Our target is a 2Fe-2S cluster-containing protein from Gammaproteobacteria: MKIHLIQRQITLDFDNQTSLLNFLEQHQIHHEYQCRSGYCGSCRVKIKKGKVSYADAPLAFIQPDEILLCCCRVESDLEIEL

Our starting binder is an antibody Fv: VH: EVQLVQSGAEVKKPGESLKISCKGSGYTSKYFYIGWVRQMPGKGLEWMGIIEMDKDLTRYSPSFQGQVTISADKSITTAYLQWSSLKASDTAMYYCARLEFTDETETIYWGQGTLVTVSS VL: DIVMTQTPLSSPVTLGQPASISCRSSQSLLDFRGDLMLSWLQQRPGQPPRLLIYKASNLDSGVPDRFSGSGAGTDFTLKISRVEAEDVGVYYCMQLHKSPLTFGGGTKVEIK

Co-folded model of the target and the binder:
Amino acid sequence: MKIHLIQRQITLDFDNQTSLLNFLEQHQIHHEYQCRSGYCGSCRVKIKKGKVSYADAPLAFIQPDEILLCCCRVESDLEIEL
Amino acid sequence: EVQLVQSGAEVKKPGESLKISCKGSGYTSKYFYIGWVRQMPGKGLEWMGIIEMDKDLTRYSPSFQGQVTISADKSITTAYLQWSSLKASDTAMYYCARLEFTDETETIYWGQGTLVTVSS
Amino acid sequence: DIVMTQTPLSSPVTLGQPASISCRSSQSLLDFRGDLMLSWLQQRPGQPPRLLIYKASNLDSGVPDRFSGSGAGTDFTLKISRVEAEDVGVYYCMQLHKSPLTFGGGTKVEIK
């Protein structure tokens, strides 16, 4: 699946073999985190397009245009405001 | 160190409004929840709801939805619990709690409690 | 809602003897990372609650090592290896796995 980072104007290929947070770190793209588990909400980011799912409903609040980088599973191509 | 200081004890009559507060200090992270917990005389603990301070978004436990309002003023790191019309059955001790989650740990800090007495 | 059931309701214990408190959840508390999202709280008479144990088995800072927690999925246990006078109070389990957060009904520990 394609992950497009809007502010950075790059597109990466992602396969859900690690968290999206870890994947971005491996590509030298560092985002804030505190818990990595969906409880604290610090890994929250806005998206313009795409769908994700979560194995467990996160405690952190997620608005319709948001995802949690640390615990989401990518279900389509994404456009992320990063 | 993290401290939560609650407003003082209240004696009220049925039908009156009330807003109690929980002021936090000593934190280094903006990613935490403040929850309110009721303890009726001689009874156990009940979660009323939690607010995510950074988002100012609240989830209520079902039995408290529509019965109270949980709010915050993050500029002064204060959360509130509010009734528009108190009932005698609201007589209880009310605690605030700060929930903080990190990669390896979970931390809970507690306020000292606010005793609310509602009687005619 | 996840229902938390504690037993016993009351645990009178001779000073220096062990105490064991059980907590059962209506659903698994195991999260996607493999953590058991169950906490134990102590409430001494006239005091606010205090965190003892998080993620089923980790002692909070400053908690004596006579306290221990264990569990799996839906069954959890708090043990006090040698009860001291300061351990008198009510103990609550609490789940943080799913909203709304819920408590067990509490277990009173007292010296007989």
């Amino acid at each position: 699946m394609k992950i497009h980072l809007i502010q950075r104007q790059i597109t990466l290929d992602f396969d859900n073999q690690t968290s999206l947070l870890n994947f971005l770190e491996q590509h030298q793209i560092h985002h804030e985190y505190q818990c990595r588990s969906g409880y604290c909400g610090s890994c929250r980011v806005k998206i313009k397009k795409g769908k994700v799912s979560y194995a467990d409903a996160p405690l952190a609040f997620i608005q319709p245009d948001e995802i949690l980088l640390c615990c989401c599973r990518v279900e389509s191509d994404l456009e992320i405001e990063l | 160190e993290v401290q939560l200081v609650q407003s003082g004890a209240e004696v009220k009559k049925p039908g009156e409004s009330l807003k109690i507060s929980c002021k936090g200090s000593g934190y280094t992270s903006k990613y935490f929840y403040i929850g309110w917990v009721r303890q009726m005389p001689g009874k156990g603990l009940e979660w009323m709801g939690i607010i995510e301070m950074d988002k100012d978004l609240t989830r209520y436990s079902p039995s408290f939805q529509g019965q109270v309002t949980i709010s915050a003023d993050k500029s002064i790191t204060t959360a509130y619990l509010q009734w528009s019309s108190l009932k005698a059955s609201d007589t209880a001790m009310y605690y605030c709690a700060r929930l903080e989650f990190t990669d390896e740990t979970e931390t809970i800090y507690w306020g000292q409690g606010t005793l609310v007495t509602v009687s005619s | 809602d996840i229902v938390m059931t504690q037993t016993p309701l009351s645990s009178p214990v001779t000073l220096g003897q062990p105490a064991s408190i059980s907590c059962r959840s209506s659903q698994s508390l195991l999260d996607f990372r493999g953590d058991l999202m169950l906490s134990w709280l102590q409430q001494r008479p006239g005091q606010p609650p205090r965190l003892l144990i998080y993620k089923a088995s980790n002692l909070d800072s400053g908690v004596p090592d006579r306290f221990s927690g264990s569990g799996a999925g839906t069954d959890f246990t708090l043990k006090i290896s040698r009860v001291e006078a300061e351990d008198v109070g009510v103990y609550y389990c609490m789940q943080l796995h799913k909203s709304p957060l819920t408590f067990g009904g509490g277990t009173k520990v007292e010296i007989k």

The site is mostly loops. One target stretch runs from E32 to S42 and includes Q34 and Y39, while another presents the hydrophobic L59 and F61, with R44 and E66 nearby on strands. We number each chain sequentially, without an antibody scheme. Every structure and effect here comes from computational prediction, not measurement. Each mutant is built on and compared with the working design, the best one so far.

We begin with heavy-chain E100S and T102P in CDR-H3, plus light-chain S99L in CDR-L3. Heavy-chain E100 has no lasting target contact, heavy-chain T102 grazes target Q34 and C35, and light-chain S99 grazes target L59. At first pass, the prediction is that this combination hurts binding badly. The model cannot place the mutant with confidence, and we drop it. Proline may distort a loop whose backbone bonds to target Q34 on either side of it, but we cannot separate the three changes.

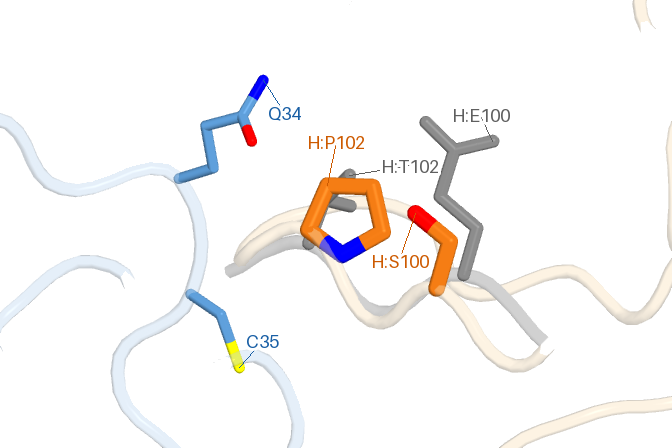
Heavy-chain T102P and E100S appear near target Q34 and C35, with old side chains gray, new ones orange and target residues blue. The close-ups each come from a single predicted structure, whose polar contacts are dashed; the text goes by what most predictions agree on, which may be fewer bonds.

Next is heavy-chain Y31Q in CDR-H1. The tyrosine hydrogen bonds to target E32, lies against E32, Q34 and S42, and bonds to Q34 through its backbone. If we made this change, predicted binding would probably be compromised. Glutamine keeps the backbone bond and meets target C40, but loses the ring's contacts. Bonds from heavy-chain S29 and E52 also disappear, suggesting that the ring helps seat its neighbors. We keep tyrosine.

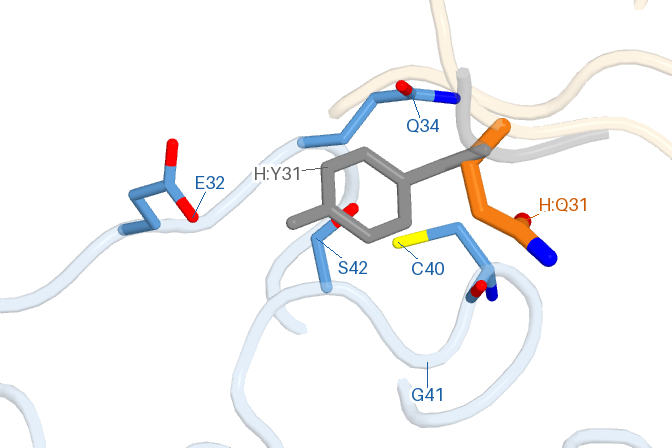
Heavy-chain Y31Q is shown with target E32, Q34, C40 and S42.

Now consider light-chain F32Y, S99R and L101R. The phenylalanine, in CDR-L1, rests on target S37 and C71 and makes a backbone bond to target D56, while the other two only brush target L59. Taken as a whole, this mutant is predicted to bind less tightly than the working design, so we leave it. The tyrosine shifts toward target A55 and D56, and light-chain R99 bonds to the backbone of target P58 and L59. However, heavy-chain Y33 and I50 lose their packing on that leucine, whose hydrophobic surroundings may be ill suited to two new charges.

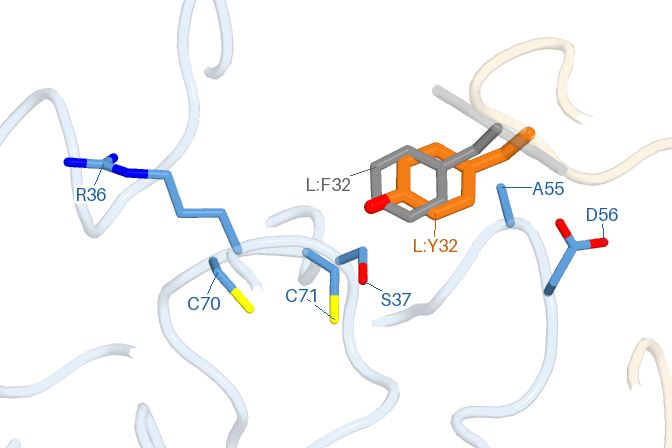
Light-chain F32Y is shown with target S37, A55, D56 and C71.

We turn to heavy-chain R59K and T102D with light-chain M37D. The arginine, in CDR-H2, bonds to the backbone of target P58, L59 and A60 and lies against L59 and F61. The threonine grazes target Q34 and C35, and the methionine rests on target Y39. We would expect this mutant to bind more weakly than the working design, and we set it aside. No reliable pose emerges. Lysine may be unable to replace arginine's spread of hydrogen bonds, or aspartate may sit poorly against an aromatic ring.

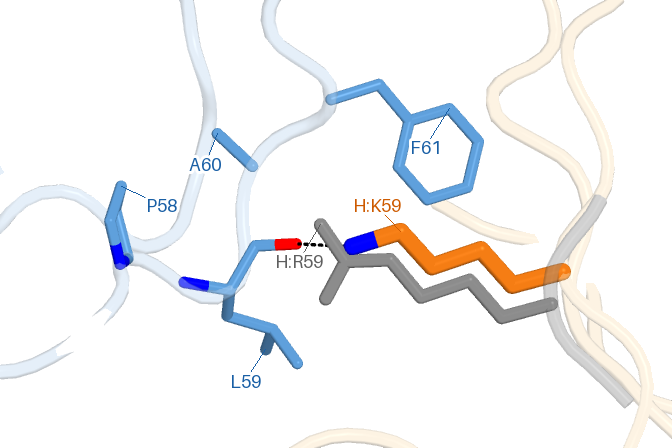
Heavy-chain R59K appears beside target P58, L59, A60 and F61.

What about heavy-chain Y31D with E52D? The tyrosine contacts target E32, Q34 and S42. The glutamate, in CDR-H2, forms a salt bridge with target R44, touches target F61 and bonds to its backbone. According to the structural model, the pair decreases binding, and we discard it. The placement is uncertain, but one aspartate plausibly repels target E32 while the other falls short of its partners.

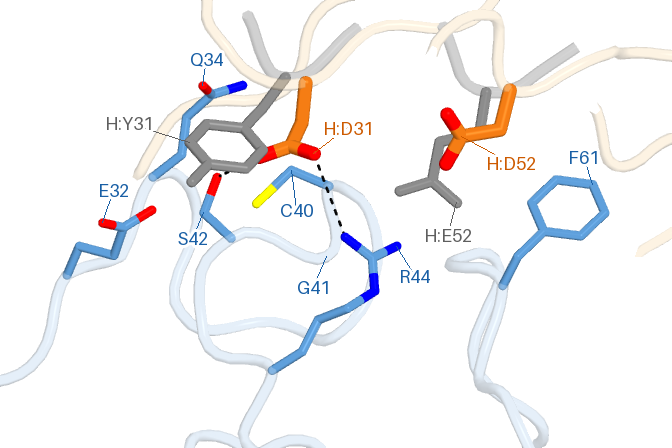
Heavy-chain Y31D and E52D are shown with target E32, Q34, R44 and F61.

Now we try heavy-chain E52Q, at the glutamate facing target R44 and F61. On a quick look, the change seems neutral for predicted binding, and the working design stands. Glutamine retains the bond to the target F61 backbone and rests against target A60, while heavy-chain D54 takes over the salt bridge. The charge at this position seems dispensable, at least with another acid nearby.

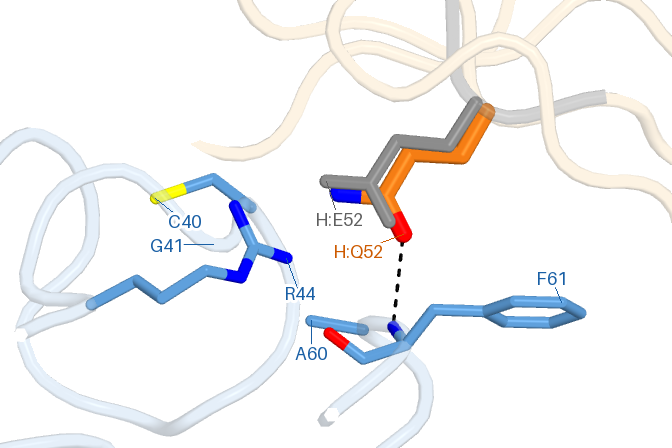
Heavy-chain E52Q appears with target R44, A60 and F61.

Heavy-chain E52N replaces that same partner of target R44 and F61. Were we to make this change, modelled binding would probably be severely compromised, so we pass it over. There is no trustworthy pose to inspect. Still, asparagine is glutamine shortened by one methylene, which suggests that reach matters here.

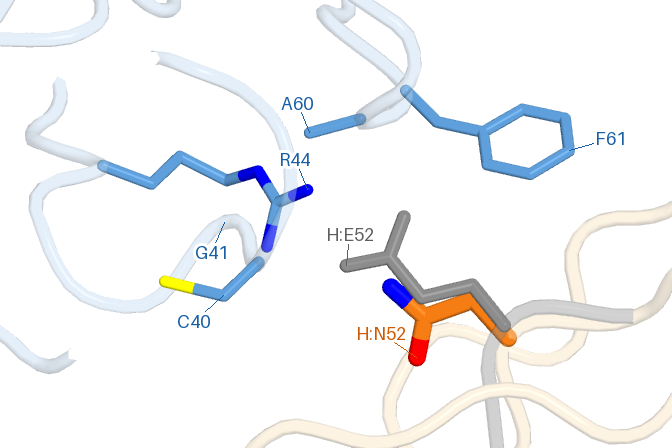
Heavy-chain E52N is laid onto the working design's pose beside target R44, A60 and F61.

Back in CDR-H1, we try heavy-chain Y33R. This tyrosine bonds to the backbone of target Y39 and A60 and packs against target Y39 and L59. Taken alone, this mutant is predicted to bind far less tightly than the working design. The model finds no convincing arrangement, and we keep tyrosine. A flexible, charged side chain probably cannot replace a rigid ring that spans both target loops.

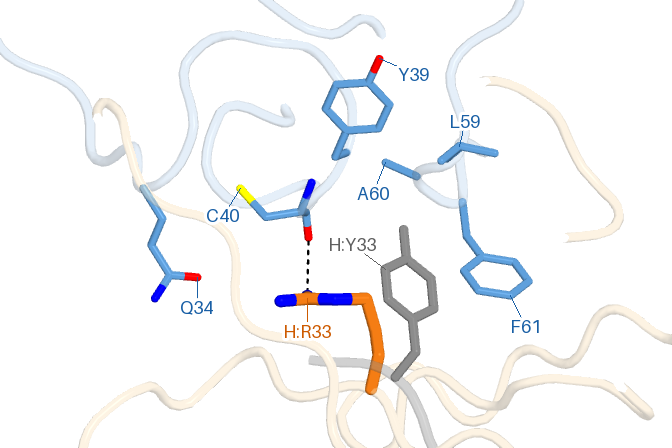
Heavy-chain Y33R is shown among target Y39, L59, A60 and F61.

Next come heavy-chain D54Y and T58S in CDR-H2. The aspartate has no consistent target contact, and the threonine just brushes target F61. We would expect this mutant to bind more tightly, and it becomes the working design. The tyrosine only grazes target R44, and the serine still brushes target F61. Heavy-chain E52 gains packing on target A60, while heavy-chain R59 loses its bonds to the target P58 and A60 backbone. These contacts do not readily explain the gain.

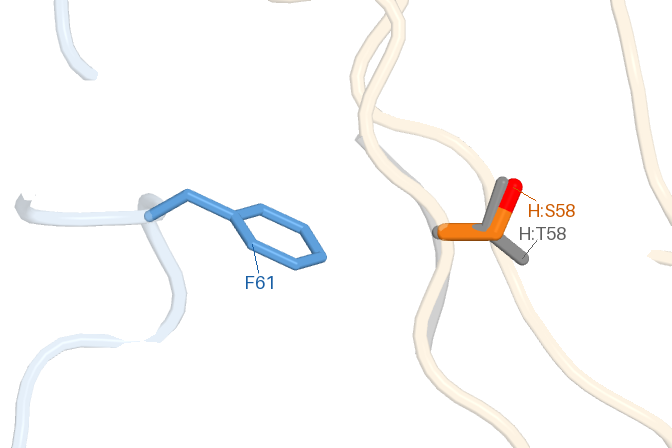
Heavy-chain T58S appears beside target F61.

To that design we add heavy-chain Y31N and K55R with light-chain L96I. The tyrosine contacts target E32, Q34 and S42, the lysine lies along target R44 and pairs with target E66, and the leucine skims target Y39. According to the model, these changes decrease binding, so none is kept. Arginine and isoleucine reproduce the old contacts. Asparagine bonds to target S42 but lets go of E32, and heavy-chain E52 loses its bond to target F61. The missing ring is the likeliest cause, though this mutant does not isolate it.

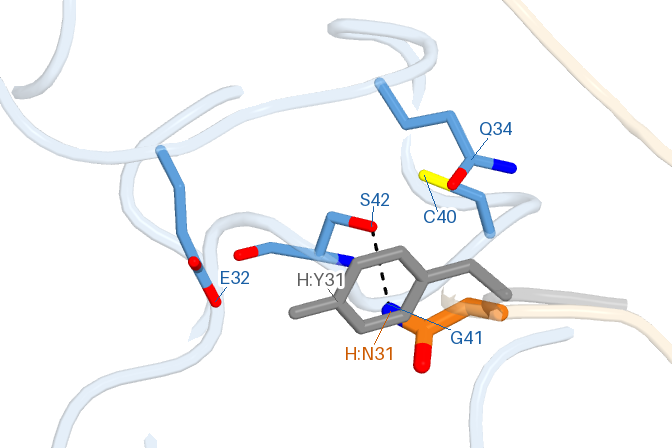
Heavy-chain Y31N is shown with target E32, Q34 and S42.

In CDR-L3, light-chain L101F replaces a leucine that scarcely reaches target L59. A first reading of the prediction is that this helps binding, and we carry it forward. The phenylalanine now packs against target L59, probably because its larger ring fills spare space. Target Y39 also trades a hydrogen bond with light-chain D31 for one with the light-chain L96 backbone.

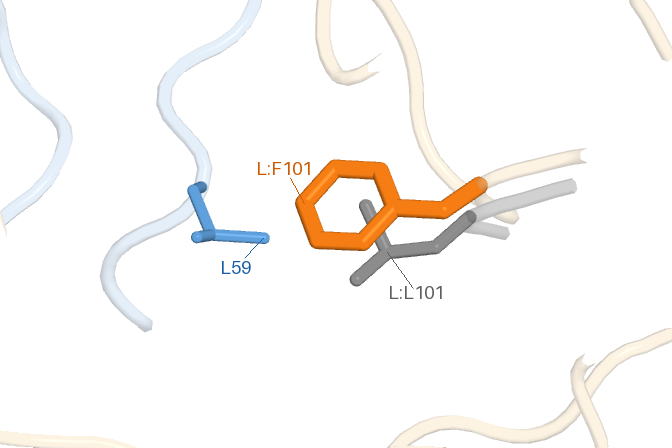
Light-chain L101F appears beside target L59.

Heavy-chain T105K changes a CDR-H3 residue with no regular target contact. If we made it, predicted binding would probably be about the same, and the working design stays. Heavy-chain D103 picks up packing on target C35, but the lysine finds no partner and presumably faces solvent.

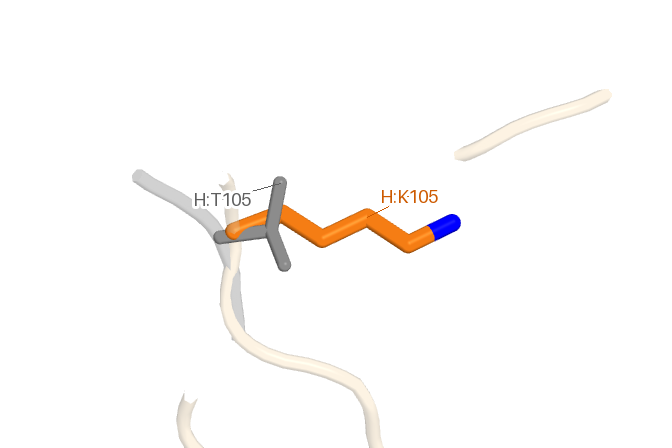
Heavy-chain T105K is shown with no target residue close enough to draw.

Now take heavy-chain Y31G and F101P with light-chain L96I. The tyrosine currently touches target E32, Q34 and C40 through S42. The phenylalanine rests on target Y39 and L59 and bonds through its backbone to target Q34, while the leucine's backbone bonds to target Y39. Taken together, these changes are predicted to leave binding far weaker, and we reject them. The pose is unresolved, but glycine and proline remove two aromatic rings, and proline has no backbone NH to donate. Any of these losses could contribute.

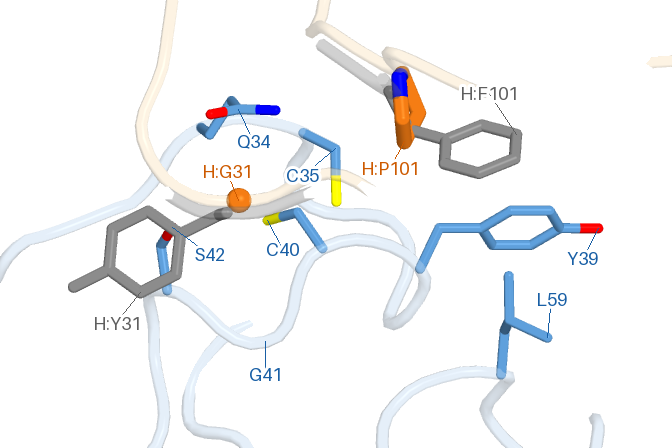
Heavy-chain F101P and Y31G appear with target Q34, Y39, S42 and L59.

Another mutant combines heavy-chain S29L and K55Y with light-chain F101L. The serine bonds to target Q34, the lysine contacts target R44, Q63 and E66, and the phenylalanine covers target L59. We would expect much weaker binding than with the working design, which we retain. Heavy-chain L29 and Y55 touch target Q34 and R44, respectively, but the old hydrogen bonds and the salt bridge to target E66 vanish. Light-chain L101 hardly reaches target L59, undoing an earlier gain. These losses apparently outweigh a new salt bridge between heavy-chain K30 and target E32.

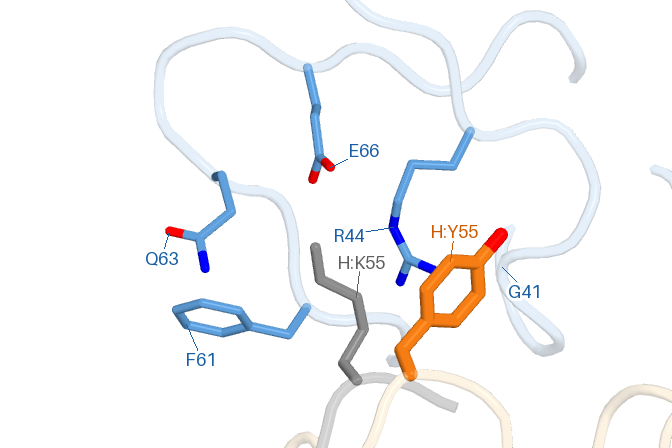
Heavy-chain K55Y is shown with target R44, Q63 and E66.

We move to heavy-chain D56L in CDR-H2, with heavy-chain L99I and E106V in CDR-H3. None of the old residues holds a steady contact with the target. According to the structural model, the combination increases binding, and it becomes the working design. The new side chains make no steady contact either. Elsewhere, light-chain D31 engages target Y39 and heavy-chain D103 meets target C35, while a few other contacts lapse. An effect on loop shape is possible, but the contacts do not settle the reason.

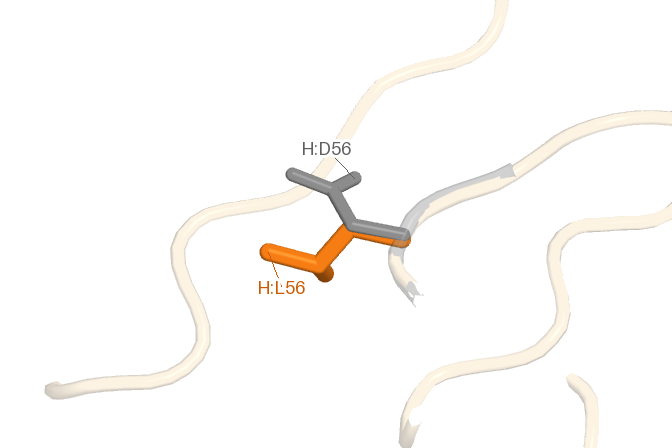
Heavy-chain D56L is shown with no target residue within drawing range.

Now consider heavy-chain E52M. The glutamate pairs with target R44, lies against target A60 and F61, and bonds to the F61 backbone. At a glance, the change seems to hurt predicted binding, so glutamate stays. Methionine preserves the packing but loses both polar interactions. Given the glutamine and asparagine mutants, this position seems to need both length and a hydrogen-bonding tip.

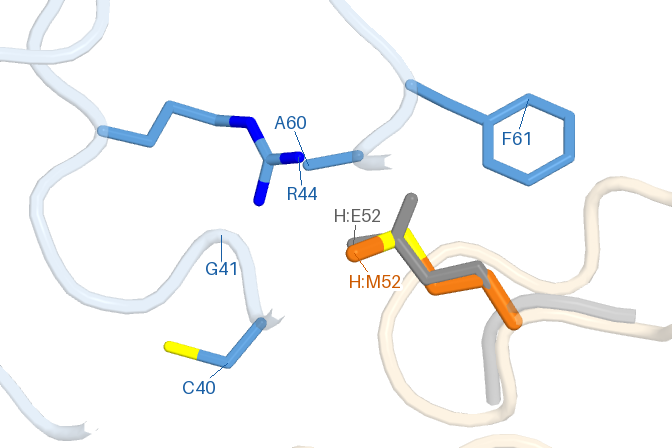
Heavy-chain E52M appears with target R44, A60 and F61.

The best design overall carries heavy-chain D54Y, D56L, T58S, L99I and E106V, with light-chain L101F. Its interface is modelled with confidence, and it is predicted to bind far better than the start: VH: EVQLVQSGAEVKKPGESLKISCKGSGYTSKYFYIGWVRQMPGKGLEWMGIIEMYKLLSRYSPSFQGQVTISADKSITTAYLQWSSLKASDTAMYYCARIEFTDETVTIYWGQGTLVTVSS VL: DIVMTQTPLSSPVTLGQPASISCRSSQSLLDFRGDLMLSWLQQRPGQPPRLLIYKASNLDSGVPDRFSGSGAGTDFTLKISRVEAEDVGVYYCMQLHKSPFTFGGGTKVEIK

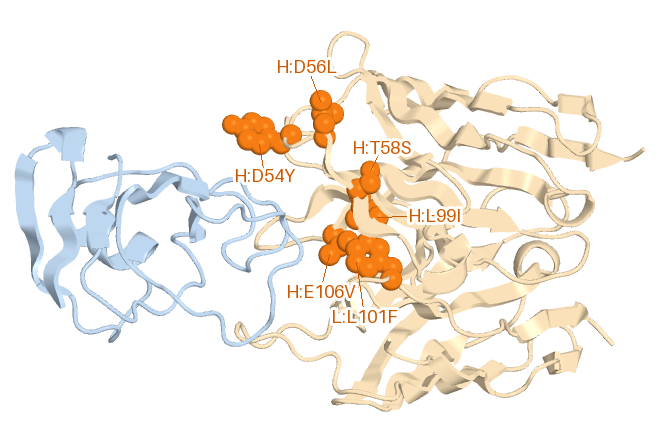
The whole final complex has the target in pale blue and the binder in pale orange, with side chains that differ from the start as orange spheres.

So what does this target want? The predictions favor aromatic and hydrophobic side chains around target L59, Y39 and F61, supplied by heavy-chain Y33, I50, L57 and F101 and light-chain M37 and F101. They favor heavy-chain Y31 against target E32, and a CDR-H3 backbone able to bond to target Q34. Heavy-chain position 52 does best with a long polar side chain: glutamate, or glutamine in the one setting tried. Heavy-chain S29, K55 and R59 supply polar contacts that look worth keeping, although they are only tested in combinations, as are the five retained heavy-chain changes.

The predictions argue against removing the interface's aromatic rings, and against a short or nonpolar residue at heavy-chain position 52. More tentatively, they disfavor proline in the contacting stretch of CDR-H3 and new charges around target L59 and Y39.